The target is the ribosomal silencing factor RsfS from Silvanigrellales: MNANTMKTTITVGDKELSHEDLAMLAIAVALDKKAVRPTAMDLRSVGAFTELFSIVSASNPRQVYAVAEAIRQFFKSRLGIMPVSVDGLESCTWVLIDYGFLFVHVFQEPTRELYQLEQLWSKAHIIPVSEEKCQELYQEVVENTNTVLSGESEFSQNSMA

The starting binder is a nanobody, numbered sequentially along its chain: QVQLQESGGGLVQAGGSLRLSCAASGNISSSSVMGWYRQAPGKEREFVAGILKRVPSYADSVKGRFTISRDNAKNTVYLQMNSLKPEDTAVYYCAAAQPSDGGKYWGQGTQVTVSS

Predicted structure:
């Protein structure tokens, strides 16, 4: 293991994001797409190699797909972060997006209830999820990345279209 | 379909060790959750250990004595069982659940008997 794999933050523009911030940001994107029941877990407290889980629920396979795709596109376009792998898109009852330091789970609710995945790591620390903090973080990242792209021009009070 | 085949069970004296293997065949994904459950005579099946990629989980009764690991190239999960106790006597079942098909799969089980 080298020093680069031990980083605890990621820099995007002038914003510095912790892995916990990234877990919350995945949830924030999911909530924007009307996912529910967000859960964030710190698996490092139970000896895991990976760091965090973000888990959300959707009502049907189309919504599972929309949520998963929104997260992937946001992370790619805004953060420059690509997943190691994505699995489950064929059926969209359970999609796993593996970012290495963060596993994002998007479940159709009945599948989540069936597996109760978080119960396997019931001793892990649960990171509190606040919708208000999620929305603030989401907006900060959007504004920071929009501002970087348009940094040579002033903000307008009018619609941007 | 996924098929799971356990091996490595047997008779061992208390304090001894065994290593169980579960080979998965078919459309098994590296994103599957794989693990072990056990059932002693007259008791309900109970969780022993599980692993999702690099993230293991253990029941309290085996933590520190058992180690789960996974070889994705062979689609095989292992359970190294050390410091075995008579209370570990059970049929051990391999199980898997995965995103790709939402399925839950079980092996046939392998007997582990720990004599005092």
């Amino acid at each position: 293991m080298n020093a680069n794999t031990m980083k605890t933050t990621i820099t995007v523009g002038d914003k510095e994001l912790s892995h916990e911030d990234l877990a919350m940001l995945a949830i924030a994107v999911a909530l924007d797409k009307k996912a529910v029941r967000p859960t964030a877990m710190d698996l490092r407290s139970v000896g895991a190699f990976t760091e965090l889980f973000s888990i959300v629920s959707a009502s049907n396979p189309r919504q599972v797909y929309a949520v998963a795709e929104a997260i992937r596109q946001f992370f790619k376009s805004r953060l420059g972060i690509m997943p190691v792998s994505v699995d489950g898109l064929e059926s969209c009852t359970w999609v796993l997006i593996d970012y290495g330091f963060l596993f994002v789970h998007v479940f159709q609710e009945p599948t989540r209830e069936l597996y109760q995945l978080e119960q396997l790591w019931s001793k892990a620390h649960i990171i509190p999820v606040s919708e208000e903090k999620c929305q603030e973080l989401y907006q900060e990242v959007v504004e920071n990345t929009n501002t970087v792209l348009s940094g040579e021009s002033e903000f307008s009070q009018n619609s941007m279209a | 379909q996924v098929q799971l085949q356990e091996s490595g069970g047997g008779l061992v004296q208390a304090g001894g060790s065994l290593r169980l293997s579960c080979a998965a065949s078919g459309n098994i994904s590296s994103s599957s959750v794989m693990g072990w459950y056990r059932q002693a005579p007259g008791k309900e099946r109970e969780f022993v250990a599980g692993i999702l990629k690099r993230v293991p989980s253990y029941a309290d009764s085996v933590k520190g004595r058992f180690t789960i690991s996974r070889d994705n190239a062979k689609n095989t999960v292992y359970l190294q069982m050390n410091s075995l106790k008579p209370e570990d006597t059970a049929v051990y079942y391999c199980a898997a659940a995965q995103p790709s098909d939402g399925g839950k799969y079980w092996g046939q089980g392998t007997q582990v008997t720990v004599s005092s």

The site spans a target sheet (including W94, L96, D98 and F103), a helical stretch (L114, Y115, L117 and L120) and nearby loops carrying S91 and W121. At the start, the binder's CDR1 lies near target D87 and W94, CDR2 against F103 and W121, and CDR3 against W94 and Y115.

All structures and binding outcomes here are computed, not measured. Every substitution is in the binder, and each mutant is built on and compared with the baseline, the best design so far.

Do P56T and S57R do anything to binding at all? Yes, they are predicted to weaken it greatly. In CDR2, P56 makes a backbone hydrogen bond to target W121, which T56 scarcely reaches. R57 keeps serine's contacts with target L120 and W121, but binder L52 loses W121. Proline's rigidity may hold this loop in place.

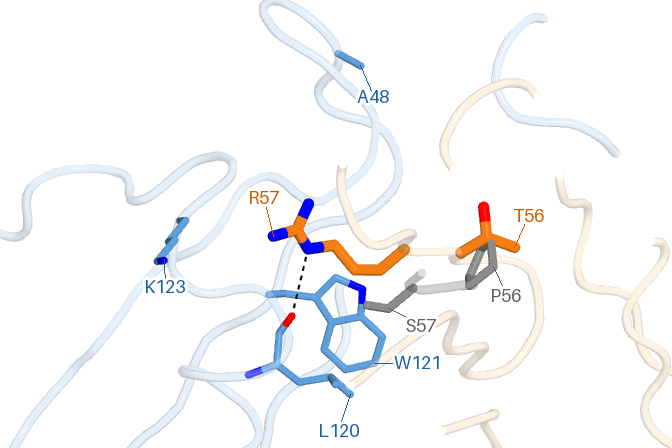
S57R and P56T near target L120 and W121, with old side chains gray, new ones orange and target residues blue. Only one of the repeated predictions is pictured each time, with dashes for its possible hydrogen bonds; the discussion ignores those that don't recur across predictions.

Is the interaction likely to be reinforced by V33T and R54P? No, it is expected to be severely undermined. V33 in CDR1 rests on target W94, while R54 in CDR2 only brushes target F49, T50 and G100. The mutant cannot be placed reliably, so its contacts are unknown. Threonine adds polarity beside an aromatic ring and proline restricts the backbone; either could hurt.

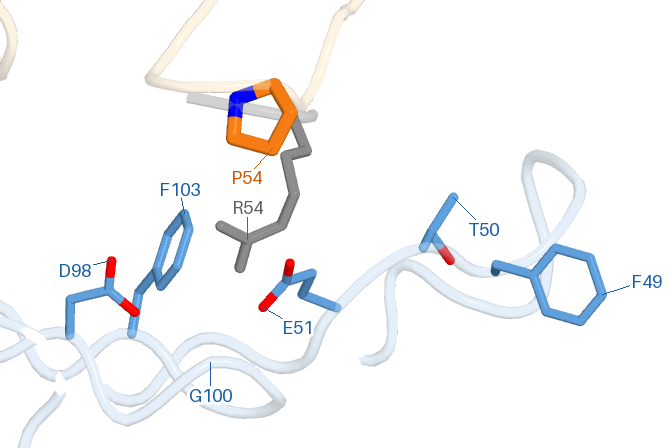
R54P near target F49, T50 and G100.

Is the mutant with A97L and P99N worth synthesizing for tighter binding? Yes, it is predicted to bind better. In CDR3, L97 meets target Y115 as alanine did, with a larger nonpolar side chain. N99 keeps proline's contact with target W94, gives up D87 and makes a backbone hydrogen bond to S91. Binder R54 also gains a salt bridge to target D98. Neither substitution can take sole credit, and both enter the baseline.

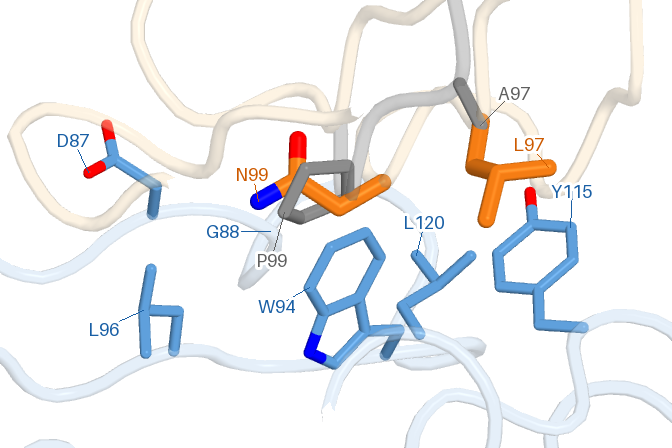
P99N and A97L near target D87, W94 and Y115.

Does adding S57F and S100T change binding? Yes, the model expects it to weaken. F57 lies against target L120 and W121 but cannot make serine's hydrogen bond to the L120 backbone. In CDR3, T100 loses the backbone hydrogen bond to target S91. These polar losses may outweigh the added ring.

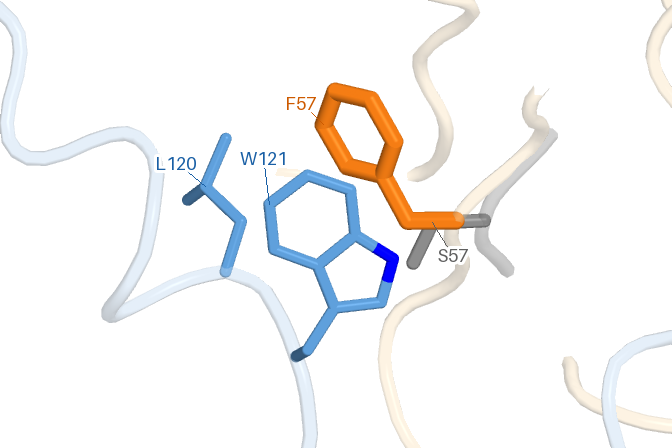
S57F beside target L120 and W121.

Are R54Y and N99V likely to reinforce the interaction? No, they are predicted to undermine it. R54 forms salt bridges with target E51 and D98; uncharged Y54 instead hydrogen-bonds to D98 and packs against F49 and F103. V99 touches target D87 and W94 but loses the backbone bond to S91. The cost cannot be assigned to either alone.

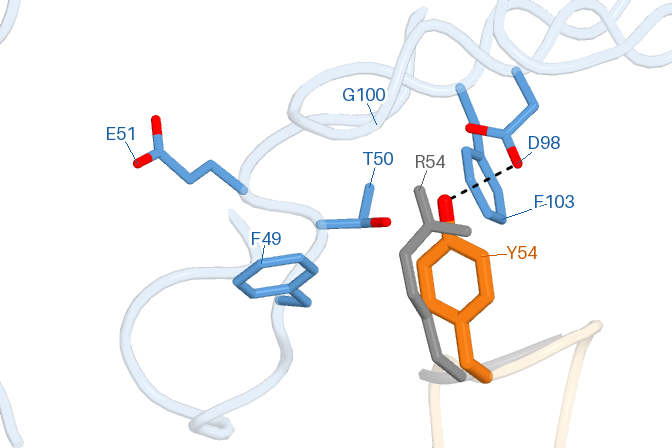
R54Y among target F49, E51, D98 and F103.

Would a mutant with V33I and Q98L be worth making? Yes, tighter binding is predicted. V33 only grazes target W94, L117 and L120 in this baseline, whereas I33 packs against all three and W121. Its extra carbon plausibly fills a hydrophobic gap. L98 in CDR3 retains glutamine's backbone hydrogen bond to target Y115. Both substitutions are carried forward.

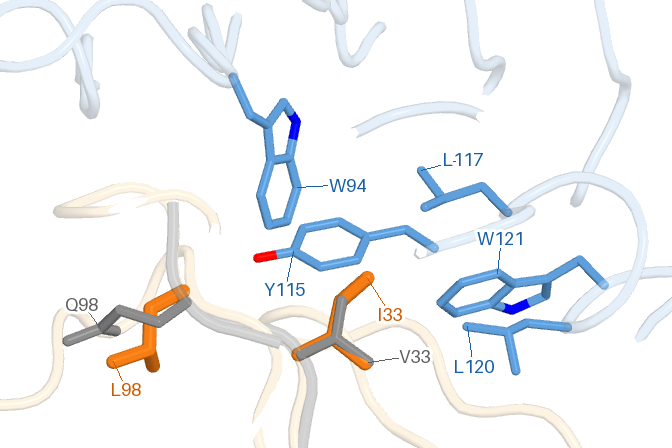
V33I and Q98L near target W94, Y115, L117, L120 and W121.

Do V55I and L97I have any effect on binding? Yes, they are expected to weaken it. In CDR2, I55 adds target F53 to valine's contacts, and I97 adds target W94. However, binder L98 and G103 both lose their backbone hydrogen bonds to target Y115. Isoleucine branches close to the backbone and may shift CDR3.

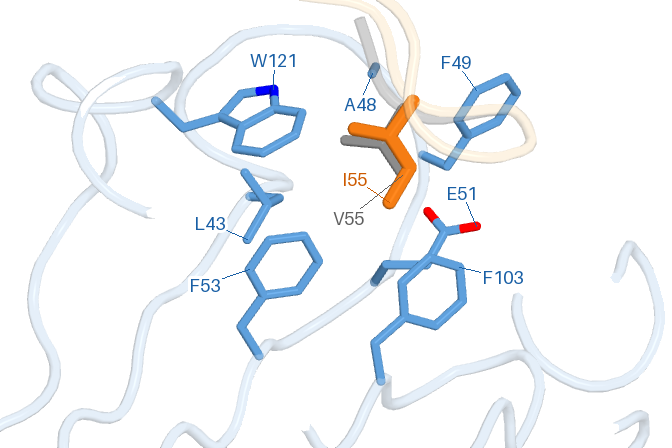
V55I among target L43, F53, F103 and W121.

Is the interface likely to be strengthened by I33V and S100I? No, it is modelled as weaker. Returning to valine leaves only glancing contact with target W94, L117 and L120, while I100 keeps the backbone bond to target S91. The lost hydrophobic packing is the more visible explanation.

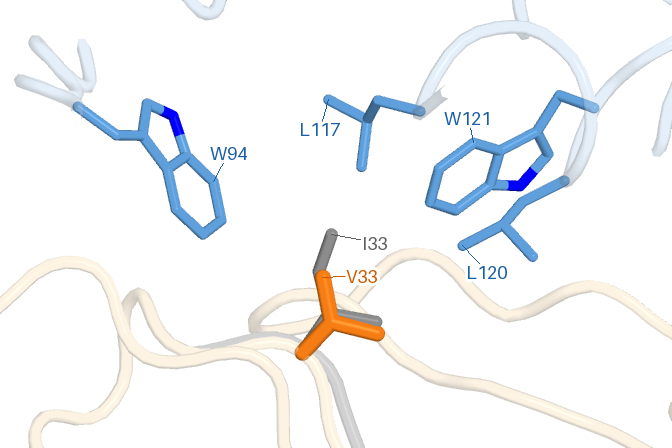
I33V facing target W94, L117, L120 and W121.

Is the mutant with V55I and N99P worth synthesizing? Probably not, as predicted binding is about the same. I55 adds target A48 and F53, and P99 keeps contact with target S91 and W94 while adding D87. Meanwhile, binder I33, L52 and K53 lose packing against target L120, L96 and D98, respectively, so gains and losses may cancel.

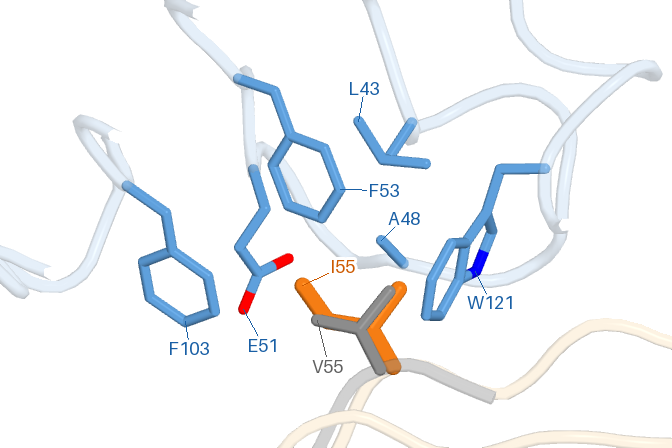
V55I near target A48, F53, F103 and W121.

Do R54Y and G102A do anything to binding? Not really, the prediction is neutral. Y54 again trades salt bridges for a hydrogen bond to target D98 and contact with F49. In CDR3, A102 loses glycine's backbone bonds to target T93 and Y115 but packs against T93 and T111. Tyrosine thus seems tolerable at 54, which casts suspicion on N99V in the earlier pairing.

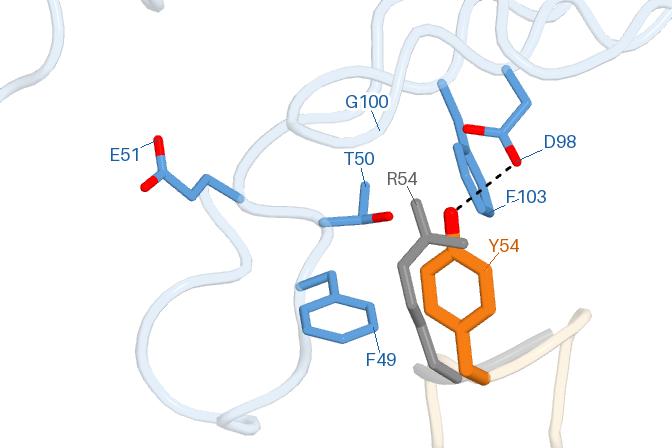
R54Y beside target F49, D98 and F103.

Are V55M and S100R likely to reinforce the interaction? No, a large loss is predicted. M55 touches more of the target, adding A48, T50 and F53, and R100 keeps the backbone bond to target S91. Yet binder I33 loses target L117 and W121, and binder L52 loses target L96. The longer side chains may push the hydrophobic surfaces apart.

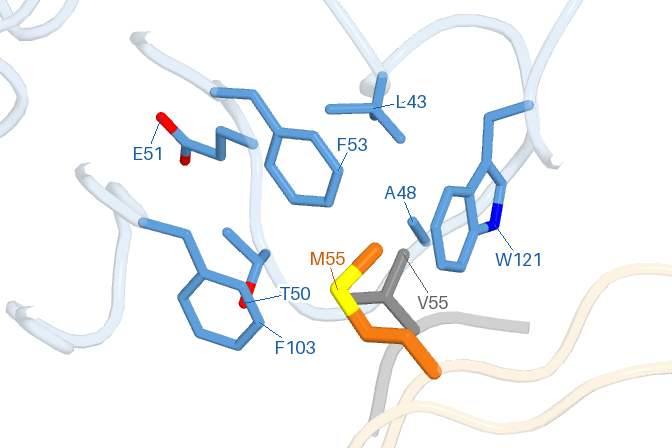
V55M among target A48, T50, F53, F103 and W121.

Is it worth synthesizing the mutant with S32D and D101P? Yes, it is predicted to bind more tightly. Position 32 in CDR1 makes no lasting target contact before or after, and 101 in CDR3 only skims target S91 and T93, so direct contacts do not explain the gain. Proline may stiffen the loop. Elsewhere, binder K53 gains a salt bridge to target D87, while binder R54 swaps its bridge to target E51 for a hydrogen bond to T50. Both substitutions join the baseline.

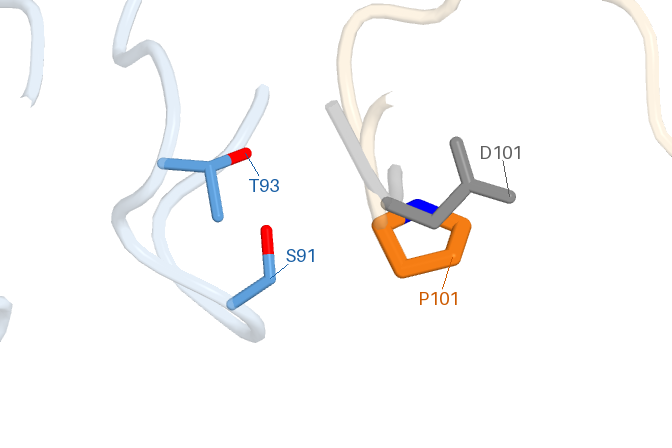
D101P near target S91 and T93.

Do S31H and V55I make any difference to binding? Not really, it is modelled as about equal. In CDR1, S31 touches target D87, and H31 adds hydrogen bonds to target S85 and D98. But binder K53 loses its bonds to target S85 and D87, suggesting competition for the same polar patch. I55 exchanges target A48 and T50 for L43, E51 and F53.

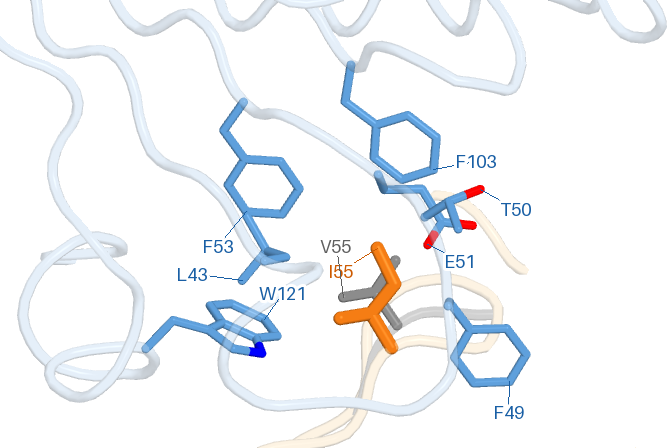
V55I near target L43, E51, F53 and F103.

Is the interaction likely to gain from I33T and G103R? No, it is expected to suffer badly. Smaller, polar T33 hardly reaches target W94, L117 and L120, where isoleucine packs. R103 in CDR3 keeps glycine's backbone bond to target Y115, while binder K53 loses its bridge to target D87. The result fits a need for hydrophobic bulk at 33, though arginine may contribute.

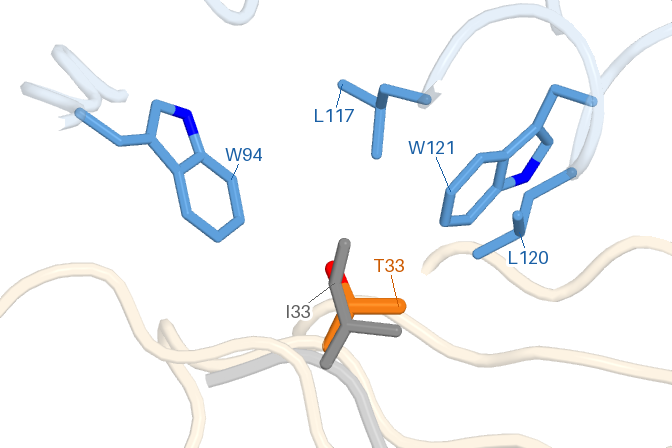
I33T facing target W94, L117 and L120.

Would the mutant with L52H and L97S be worth making? No, it is predicted to bind worse. In CDR2, H52 keeps leucine's contacts with target W94, F103 and W121 but trades L96 for H105. S97 still touches target Y115. Both put polar groups against largely nonpolar surfaces, which may be costly even when contact persists.

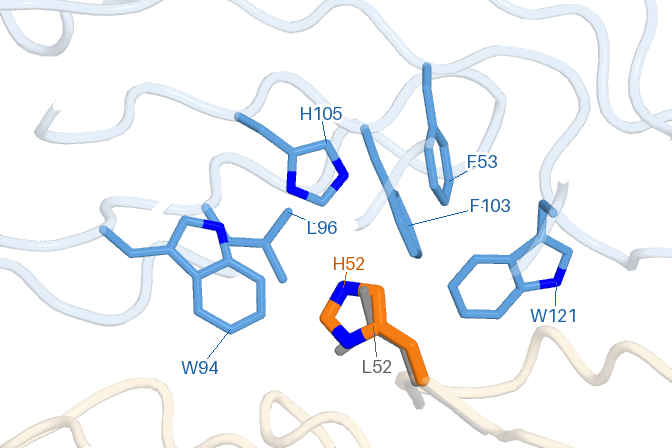
L52H among target W94, L96, F103, H105 and W121.

Do L97I and G102V affect binding at all? Yes, they are predicted to weaken it. I97 stays on target Y115, and V102 packs against target T93, T111 and Y115, where glycine makes little contact. However, binder N99 loses target D87 and its hydrogen bonds to G88 and T93. Both mutants containing L97I disturb CDR3 and fare worse, hinting that leucine's shape fits better.

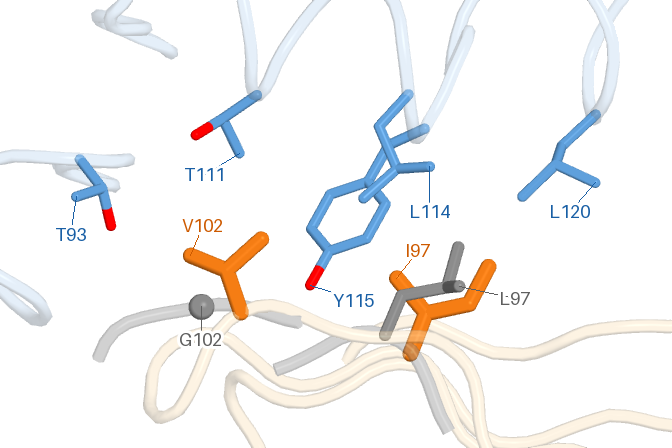
G102V and L97I near target T93, T111 and Y115.

The best design carries S32D, V33I, A97L, Q98L, P99N and D101P. It has a confidently modelled interface and is predicted to bind far better than the start: QVQLQESGGGLVQAGGSLRLSCAASGNISSSDIMGWYRQAPGKEREFVAGILKRVPSYADSVKGRFTISRDNAKNTVYLQMNSLKPEDTAVYYCAALLNSPGGKYWGQGTQVTVSS

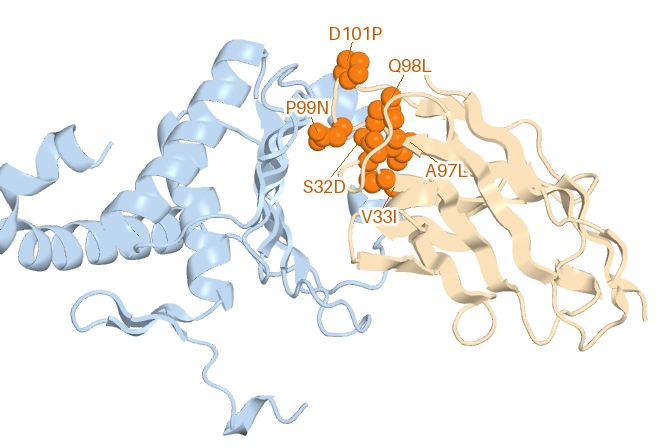
The final complex, with the target pale blue, the binder pale orange and side chains that differ from the start as orange spheres.

Against this target, the predictions favor a closely fitted hydrophobic center. Binder I33 covers target W94, L117 and L120; binder L52 and V55 meet target F103 and W121; and binder L97 rests on target Y115. Position 55 appears to accept isoleucine without clear benefit.

Around that center, they favor polar anchors: binder K53 and R54 facing the acidic patch of target D87 and D98, binder P56 and S57 hydrogen-bonding to target W121 and L120, and the CDR3 backbone bonding to target Y115. Asparagine or proline seems to suit binder position 99. The favored design also has D32 and P101, whose contribution appears indirect.

Because substitutions come in pairs, individual blame remains an inference. Still, the predictions disfavor smaller or polar residues at binder position 33, polar ones at 52 and 97, isoleucine at 97, methionine at 55, and bulkier replacements for S57 or S100. Extra contacts seem to offer little when they displace existing packing or hydrogen bonds.